Fitting a nanobody to a helical face of a bacterial sigma factor

An exposed helical surface that mixes valines with charged and polar residues poses an awkward problem: a binder must cover small hydrocarbon side chains without stranding the polar groups between them. Here that surface belongs to a bacterial RNA polymerase sigma factor, and the binder is a nanobody. Every structure and outcome below is a computed prediction, and none is an experimental measurement.

Target sequence: MNPRTERLTVDEAWQRFQATKDGVARDWLVVHYASLVKFVAGRLSAGLPKRVETNDLVSAGVVGLVQAIDRYTPTAGVKFESYAVPRIRGAILDSLRSLDWVPRSVRARSRQVEVAITDLQNEFGRPATDAEIAERLKISAEELHEWLSDVASSAIGPLDHVAMDSHAMPDSSDFQRATNPDAAMESGELRRTMHEAIRKLPERERTTLLLYYEENLTFAQIGEVLDVTESRVSQIHAKAVLQMRGYLAAADFR

Starting nanobody: DVQLQESGGGSVQAGGSLTLSCTASGLSVYRIITGWYRQAPGKERELIATIVDGEYISYKDSVQGRFIITRDNTGDNTKSTVTLQMNRLKPEDTAVYYCNTLNILTGIRTWGQGTRVTVSS

This is the structural model for those sequences.
């Protein structure tokens, strides 16, 4: 038992750490905020193959947590959790990308679906239906749903990071602007593009993104709200992510 | 139930180098933070280097650029070795050096027994 890890308030631990970079205070903060890492890792693991253990994501997220603790300046008026969540999520996503766990065939299918969605939307001036997408790809609707399920198990990345920054937590952009003006400027432009893209989504896809990223519901809970299976929610989520990627890629030219 | 084995201490002349090792066993390596502390005579124990999962490293200003912490998990999930390479040693670096691990899930810290480093002028 380490006698220095009990009986502190959060404010006392931060004061000690900020004053002297005290390792005992730093460790107290890591243990105190470990539940935040578990929360973020749990959210991300819902969209991953079952072979990916949540504890592996927690380990990756701790890197982000310790970096956040070392760099946080409480005089900016931003709560630590708002500062830390995107950094924890980014560390987990970086770890997943370095493992290269997305099969090449799934990556190719993801690109084909994304292109089909974007092309059809440009042709029709409205979002395409699943039937229209399937016809464009020359596959059955059931095959499209299988492809979307496979994509769902790999659909993590910049969208999750940006969506969480923009909607789910207190505004961390003010803190980023205070400490890193370039990051704050980029975040503002991306956030605006995200809002425009969300408004263009069909209602079911938009509702799924809002319930998942802002209301923190699980796919099973979203299925109960939408009266569809959890598997179907996963497919709707994957389609929504691909539509958002198409919008963000087009806007990236600006 | 983590057990730590430290090694590598000793005496060296100023400007010399020493390498300390800390081998942790009986752990899940992806759940710990490893740090090196030191305690000079008459002074409080201070954290000088940290490594998290081999990816995040931090140093106290007084050792930055002279000390290098690295982690090696050579194929054995039950063991982890963290190394502190100490270069351009100064008499002020004379201290007992402690390896420390923190299990982030349980909050349990484990201390090594300490290894003495003496730097003569």
């Amino acid at each position: 038992m380490n006698p220095r890890t009990e009986r502190l308030t959060v404010d006392e631990a931060w004061q000690r750490f900020q004053a002297t970079k005290d390792g005992v205070a730093r460790d107290w903060l890591v243990v105190h905020y470990a539940s935040l890492v578990k929360f973020v890792a749990g959210r991300l693991s819902a969209g991953l193959p079952k072979r990916v253990e949540t504890n592996d994501l927690v380990s990756a997220g701790v890197v982000g947590l310790v970096q956040a603790i070392d760099r946080y300046t409480p005089t900016a008026g931003v709560k630590f959790e708002s500062y830390a969540v995107p950094r924890i999520r980014g560390a987990i996503l970086d770890s997943l990308r370095s493992l290269d766990w997305v099969p090449r065939s799934v990556r190719a299918r993801s690109r084909q679906v994304e292109v089909a969605i974007t092309d059809l939307q440009n042709e029709f001036g409205r979002p395409a239906t699943d039937a229209e997408i399937a016809e464009r790809l020359k596959i059955s609707a059931e095959e499209l749903h299988e492809w979307l399920s496979d994509v769902a198990s790999s659909a993590i990345g910049p969208l999750d990071h940006v969506a969480m920054d923009s909607h789910a937590m207190p505004d961390s952009s003010d803190f980023q602007r205070a400490t890193n003006p370039d990051a704050a400027m980029e975040s503002g432009e991306l956030r605006r593009t995200m809002h425009e893209a969300i408004r263009k989504l069909p209602e079911r896809e938009r509702t799924t993104l809002l319930l998942y990223y802002e209301e923190n519901l699980t796919f099973a809970q979203i299925g109960e709200v939408l009266d569809v299976t959890e598997s179907r929610v996963s497919q709707i989520h994957a389609k929504a992510v691909l539509q958002m990627r198409g919008y963000l890629a087009a806007a990236d030219f600006r | 139930d983590v057990q730590l084995q430290e090694s590598g201490g000793g005496s060296v002349q100023a400007g010399g180098s020493l390498t300390l090792s800390c081998t942790a066993s009986g752990l899940s390596v992806y759940r710990i933070i490893t740090g090196w502390y030191r305690q000079a005579p008459g002074k409080e124990r201070e954290l000088i280097a940290t490594i998290v999962d081999g990816e995040y490293i931090s140093y106290k200003d007084s050792v930055q650029g002279r000390f290098i912490i690295t982690r090696d998990n050579t194929g054995d999930n039950t063991k982890s070795t963290v190394t502190l390479q100490m270069n351009r040693l100064k008499p002020e670096d004379t201290a007992v050096y402690y390896c420390n691990t923190l299990n982030i899930l349980t909050g349990i810290r484990t201390w090594g027994q300490g290894t003495r480093v003496t730097v003569s002028s």

Numbering is sequential along each chain, without an antibody scheme, and all changes are in the nanobody. At the start, its CDR2 lies against target V62, V63 and V66, with hydrogen bonds to R26 and D70. CDR3 covers target V30 and V31 and forms a salt bridge with D27. Each mutant is built on the current lead and compared with it.

Mutant Y30→T has enhanced predicted binding and becomes the current lead. The CDR1 tyrosine only grazes target N55 and S59, and threonine makes no stable contact. Meanwhile target V30 passes from binder I104 to L102. The contacts do not clearly explain the gain.

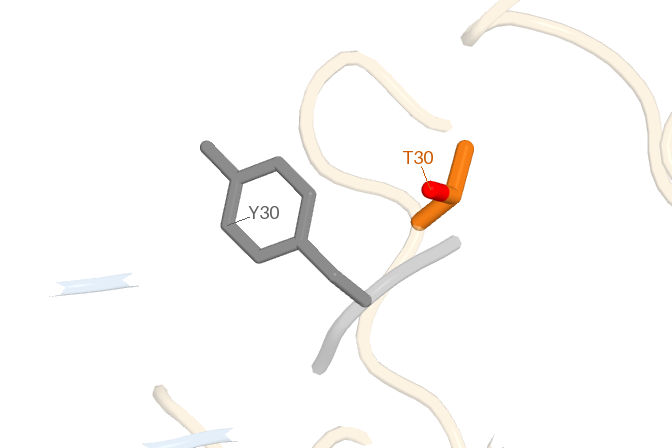
Y30→T, with the old binder laid onto the new pose and no target residue near enough to draw; close-ups show old side chains in gray, new ones in orange and target residues in blue. Throughout, dashed lines are the polar contacts of just the one model drawn; the text follows the consensus of the predictions, so the two can differ.

If I33→L/E55→D/S58→I/I104→V is introduced, binding is predicted to weaken sharply, and no reliable pose emerges. Of the original residues, only I104 in CDR3 is well packed, against target V62; the others sit lightly on the surface. No single change can be blamed, and the lead stands.

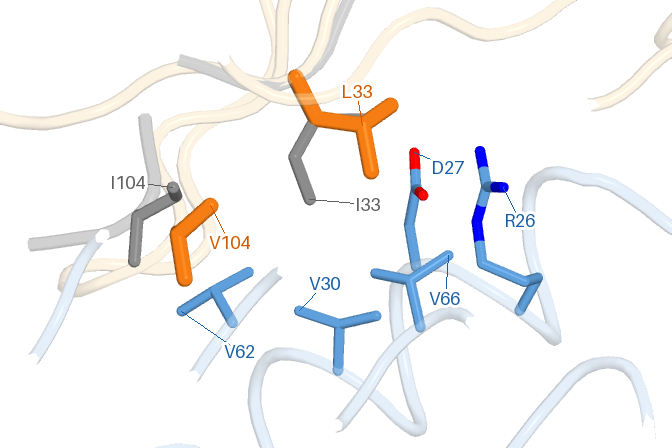
I104→V and I33→L, laid onto the earlier pose, with target R26, D27, V30, V62 and V66.

E55→R/I104→V/L105→I is predicted to be favorable, and all three are kept. In CDR2, arginine packs against target V63, which glutamate only brushes, perhaps because its longer hydrocarbon stem suits a valine. V104 retains target V62, binder I33 now joins it there, and I105 trades a faint contact with target K38 for one with V58. The credit belongs to the group.

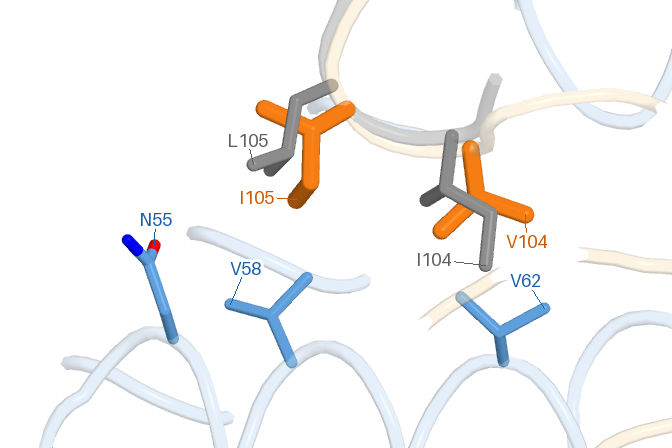
I104→V and L105→I beside target N55, V58 and V62.

Mutant R31→L/V52→W/Y56→R/I105→T loses much of its predicted binding, has no dependable pose and is dropped. In the lead, V52 nestles against target V62, V63 and V66, while Y56 lies along V66, Q67 and D70. Tryptophan may crowd the valines and arginine lacks the ring, but the contacts of R31 with target N55 and I105 with V58 are disturbed too.

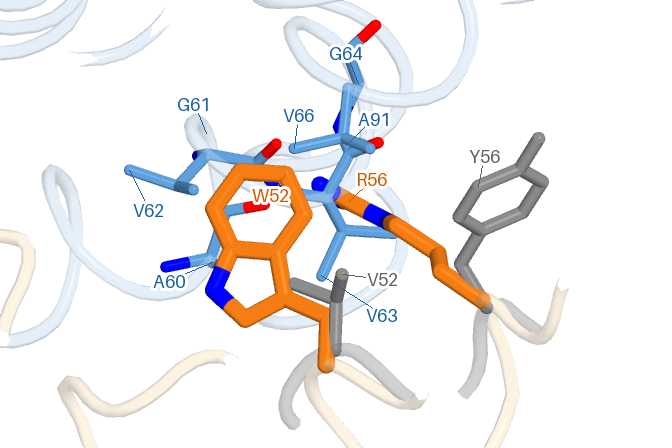
Y56→R and V52→W, laid onto the earlier pose, with target residues including V62, V63 and V66.

With D53→G/N100→R/L102→W/R109→M, binding is expected to fall steeply, again without a trustworthy pose, so the lead stays. The changes remove D53's packing on target V63, enlarge L102 where it covers D27, V30 and V31, and replace both N100, which skims D27, and R109, its salt-bridge partner. Any of these could contribute.

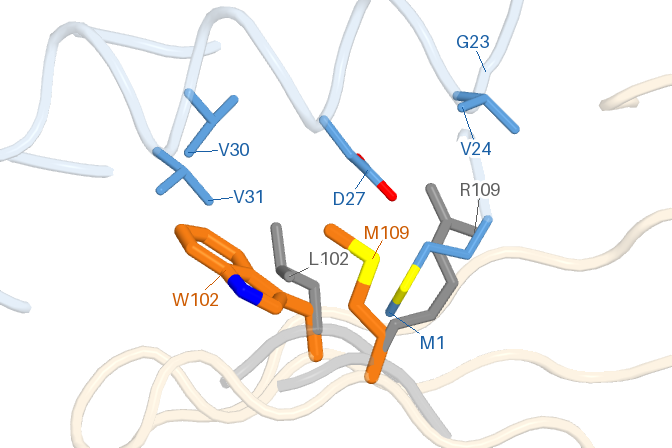
L102→W and R109→M, laid onto the earlier pose, with target residues including D27, V30 and V31.

V52→A is unfavorable in the prediction and is not kept. Valine touches target V62, V63 and V66, whereas alanine just reaches V63. A lone methyl group apparently covers too little of this hydrophobic patch.

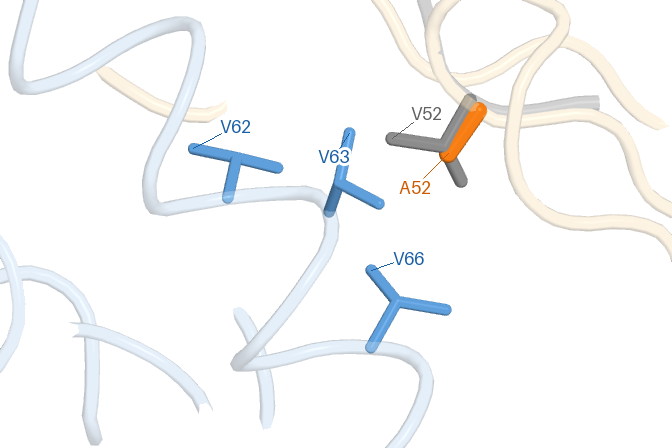
V52→A beside target V62, V63 and V66.

Mutant Y56→Q shows greatly diminished predicted binding, with no reliable pose, and is discarded. Tyrosine packs along target V66, Q67 and D70 and hydrogen-bonds to D70. Glutamine can also donate a hydrogen bond, so the loss suggests that the ring's flat surface, or its placement of the hydroxyl, matters.

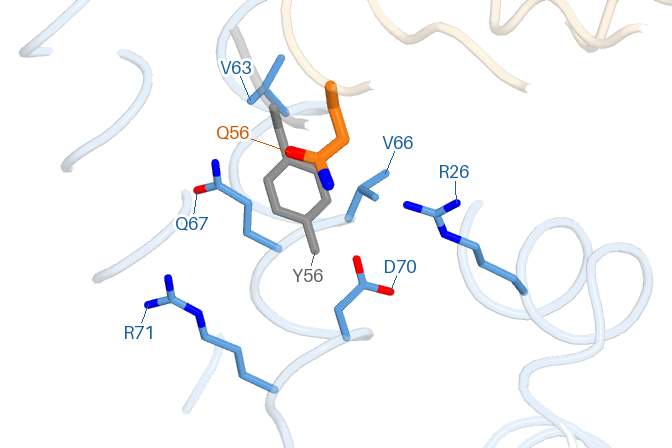
Y56→Q with target residues including V66, Q67 and D70.

If R31→Y/R55→N/S58→K/G107→I is introduced, modelled binding weakens drastically and the pose becomes uncertain. The two arginines in the lead pack against target N55 and V63, respectively, while S58 and G107 make glancing contacts with D70 and V31. Lost packing or added bulk could be responsible, and none of the changes is retained.

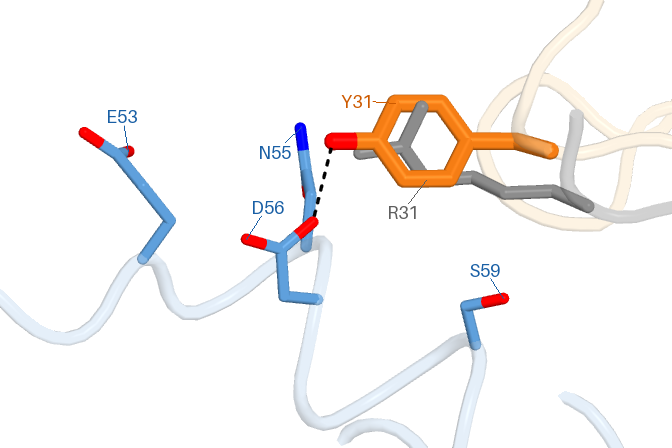
R31→Y near target E53, N55, D56 and S59.

T50→N/Y56→K/L102→I is computed to be strongly unfavorable, yields no credible pose and is set aside. It alters T50, which hydrogen-bonds to target R26, and L102, which covers D27, V30 and V31. Lysine might pair with target D70, but losing the tyrosine ring could by itself explain the result.

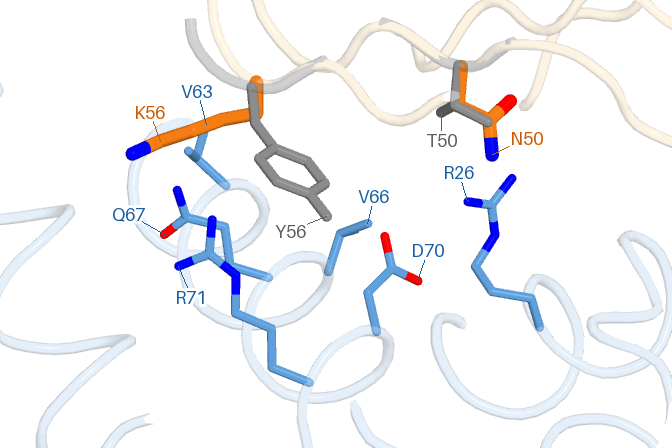
Y56→K and T50→N, laid onto the earlier pose, with target residues including R26, V66 and D70.

Mutant R55→T/L102→I/R109→K has far weaker predicted binding and is not carried forward. The nanobody adopts a different pose, and these positions leave target V63, D27, V30 and V31. T55 now grazes target E215, I102 packs against E224, and K109 forms a salt bridge with E224. Even conservative-looking changes can, in combination, displace the modelled binder.

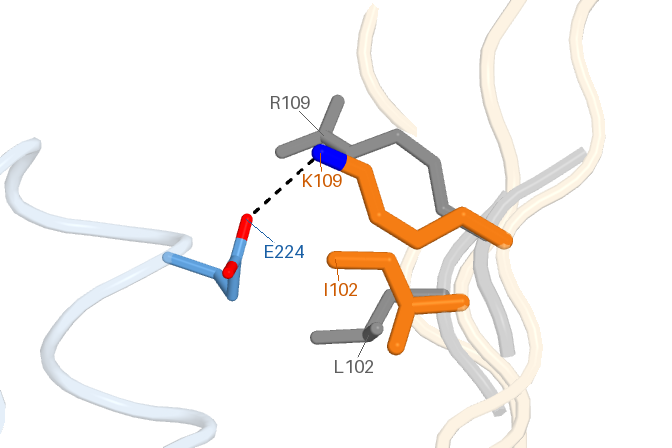
R109→K and L102→I near target E224, with the old binder laid onto the new pose.

With V29→S/R31→N/I33→L/G54→E, binding is predicted to improve, and this becomes the current lead. In CDR1, N31 hydrogen-bonds to target S59, replacing arginine's packing on N55, and L33 rests on R26 and V66 instead of V62. Binder V52 also loses V62, while positions 29 and 54 make no lasting contact before or after. The CDR1 contacts are a plausible source of the gain, though neither change is isolated.

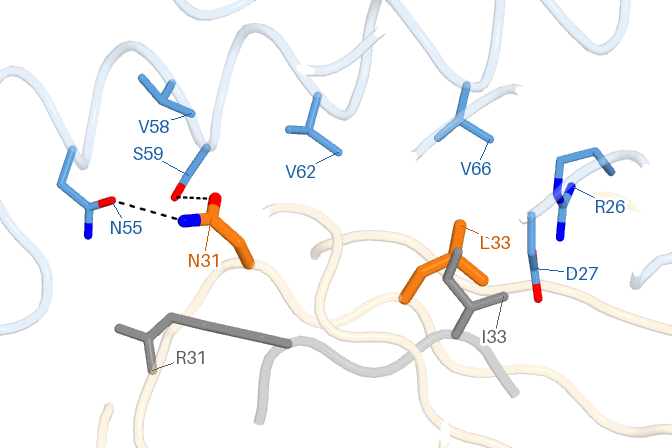
I33→L and R31→N with target residues including R26, N55, S59, V62 and V66.

R55→S is predicted to be unfavorable, so arginine stays. Serine only skims target V63 and Q67, and the pose shifts. Binder Y56 gains a hydrogen bond to target R26 but loses Q67, V52 loses V66, and framework Y37 loses G23. Arginine's packing on V63 seems to help seat the wider interface.

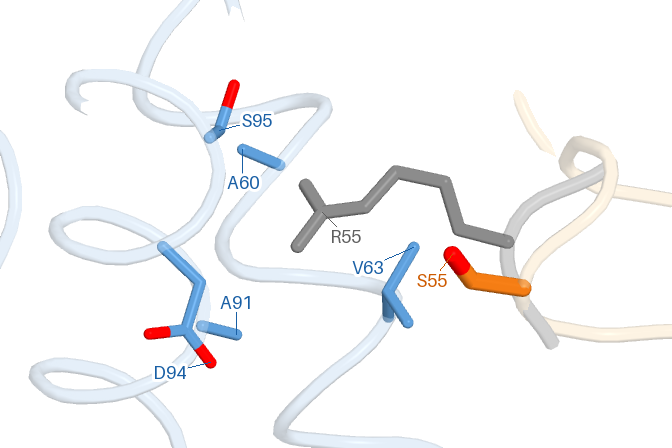
R55→S with target A60, V63, A91, D94 and S95.

Mutant T30→A/N31→T/S58→W/G107→L has diminished predicted binding and is dropped. Positions 30 and 31 lose their contacts with target S59, and the nanobody docks elsewhere, with W58 against target L217, Q221 and V225 and L107 against R191 and H195. Large hydrophobic groups at formerly peripheral positions may favor this competing surface.

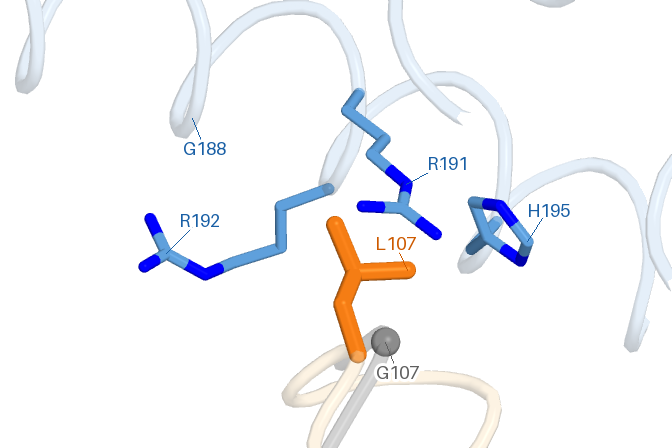
G107→L near target G188, R191, R192 and H195, with the old binder laid onto the new pose.

If V52→L is introduced, predicted binding stays about the same, and the lead is unchanged. Leucine covers target V62 and V63 where valine covers V63 and V66, and binder R55 gains a backbone hydrogen bond to Q67. Exchanging one valine contact for another looks like an even trade.

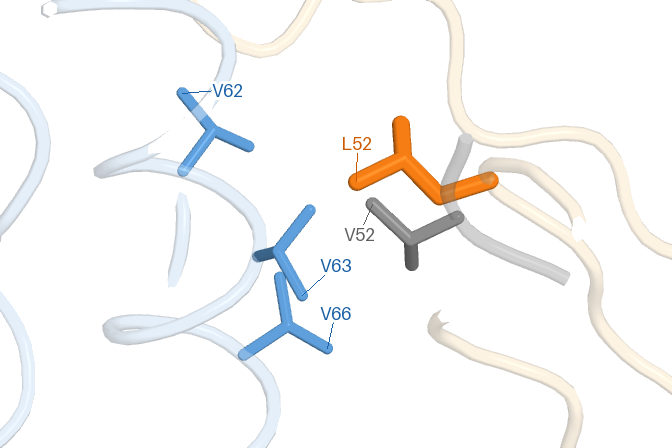
V52→L beside target V62, V63 and V66.

T34→M/V52→L/T106→E/R109→Q is computed to be favorable and is adopted. Q109 replaces the salt bridge to target D27 with a hydrogen bond and packs against P3, while binder I105 settles onto V58. L52 and R55 repeat the contacts just described, and positions 34 and 106 have no steady target contact before or after. Since V52→L alone is neutral, the gain probably involves the other changes, but it cannot be assigned to one.

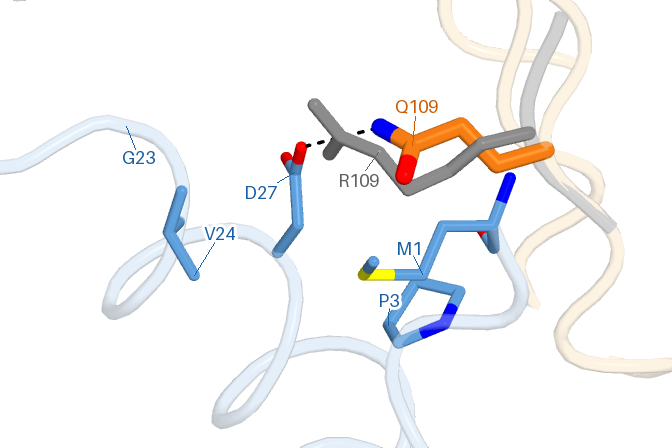
R109→Q with target M1, P3, G23, V24 and D27.

This mutant is the best of the run, with a confidently modelled interface and much better predicted binding than the starting nanobody.

Final sequence: DVQLQESGGGSVQAGGSLTLSCTASGLSSTNILMGWYRQAPGKERELIATILDERYISYKDSVQGRFIITRDNTGDNTKSTVTLQMNRLKPEDTAVYYCNTLNVIEGIQTWGQGTRVTVSS

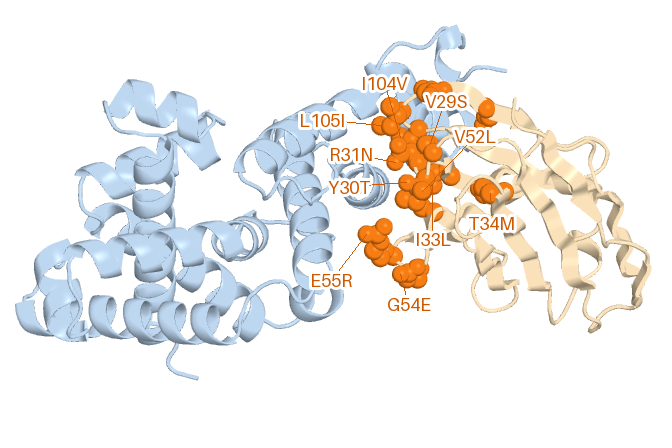
The final complex, with the target pale blue, the binder pale orange and side chains that differ from the start as orange spheres.

The predictions favor medium-sized aliphatic side chains over the target's valines: valine or leucine at binder position 52 for the patch around V63, L102 over V31, V104 over V30 and V62, and I105 over V58. The clearest single-change evidence supports tyrosine at 56, lying along target V66 and Q67 and hydrogen-bonding to D70, and a long side chain such as arginine at 55, against V63.

Around this core, the favored design places neutral hydrogen-bonding groups: binder T50 at target R26, Y37 and Q109 at D27, and CDR1 at S59, through T30 in the final model. A salt bridge to D27 appears dispensable. The predictions argue against shrinking 52 to alanine or 55 to serine, and against giving up Y56. They also disfavor replacing L102 or adding bulk at 58 and 107, although those changes appear only in combinations.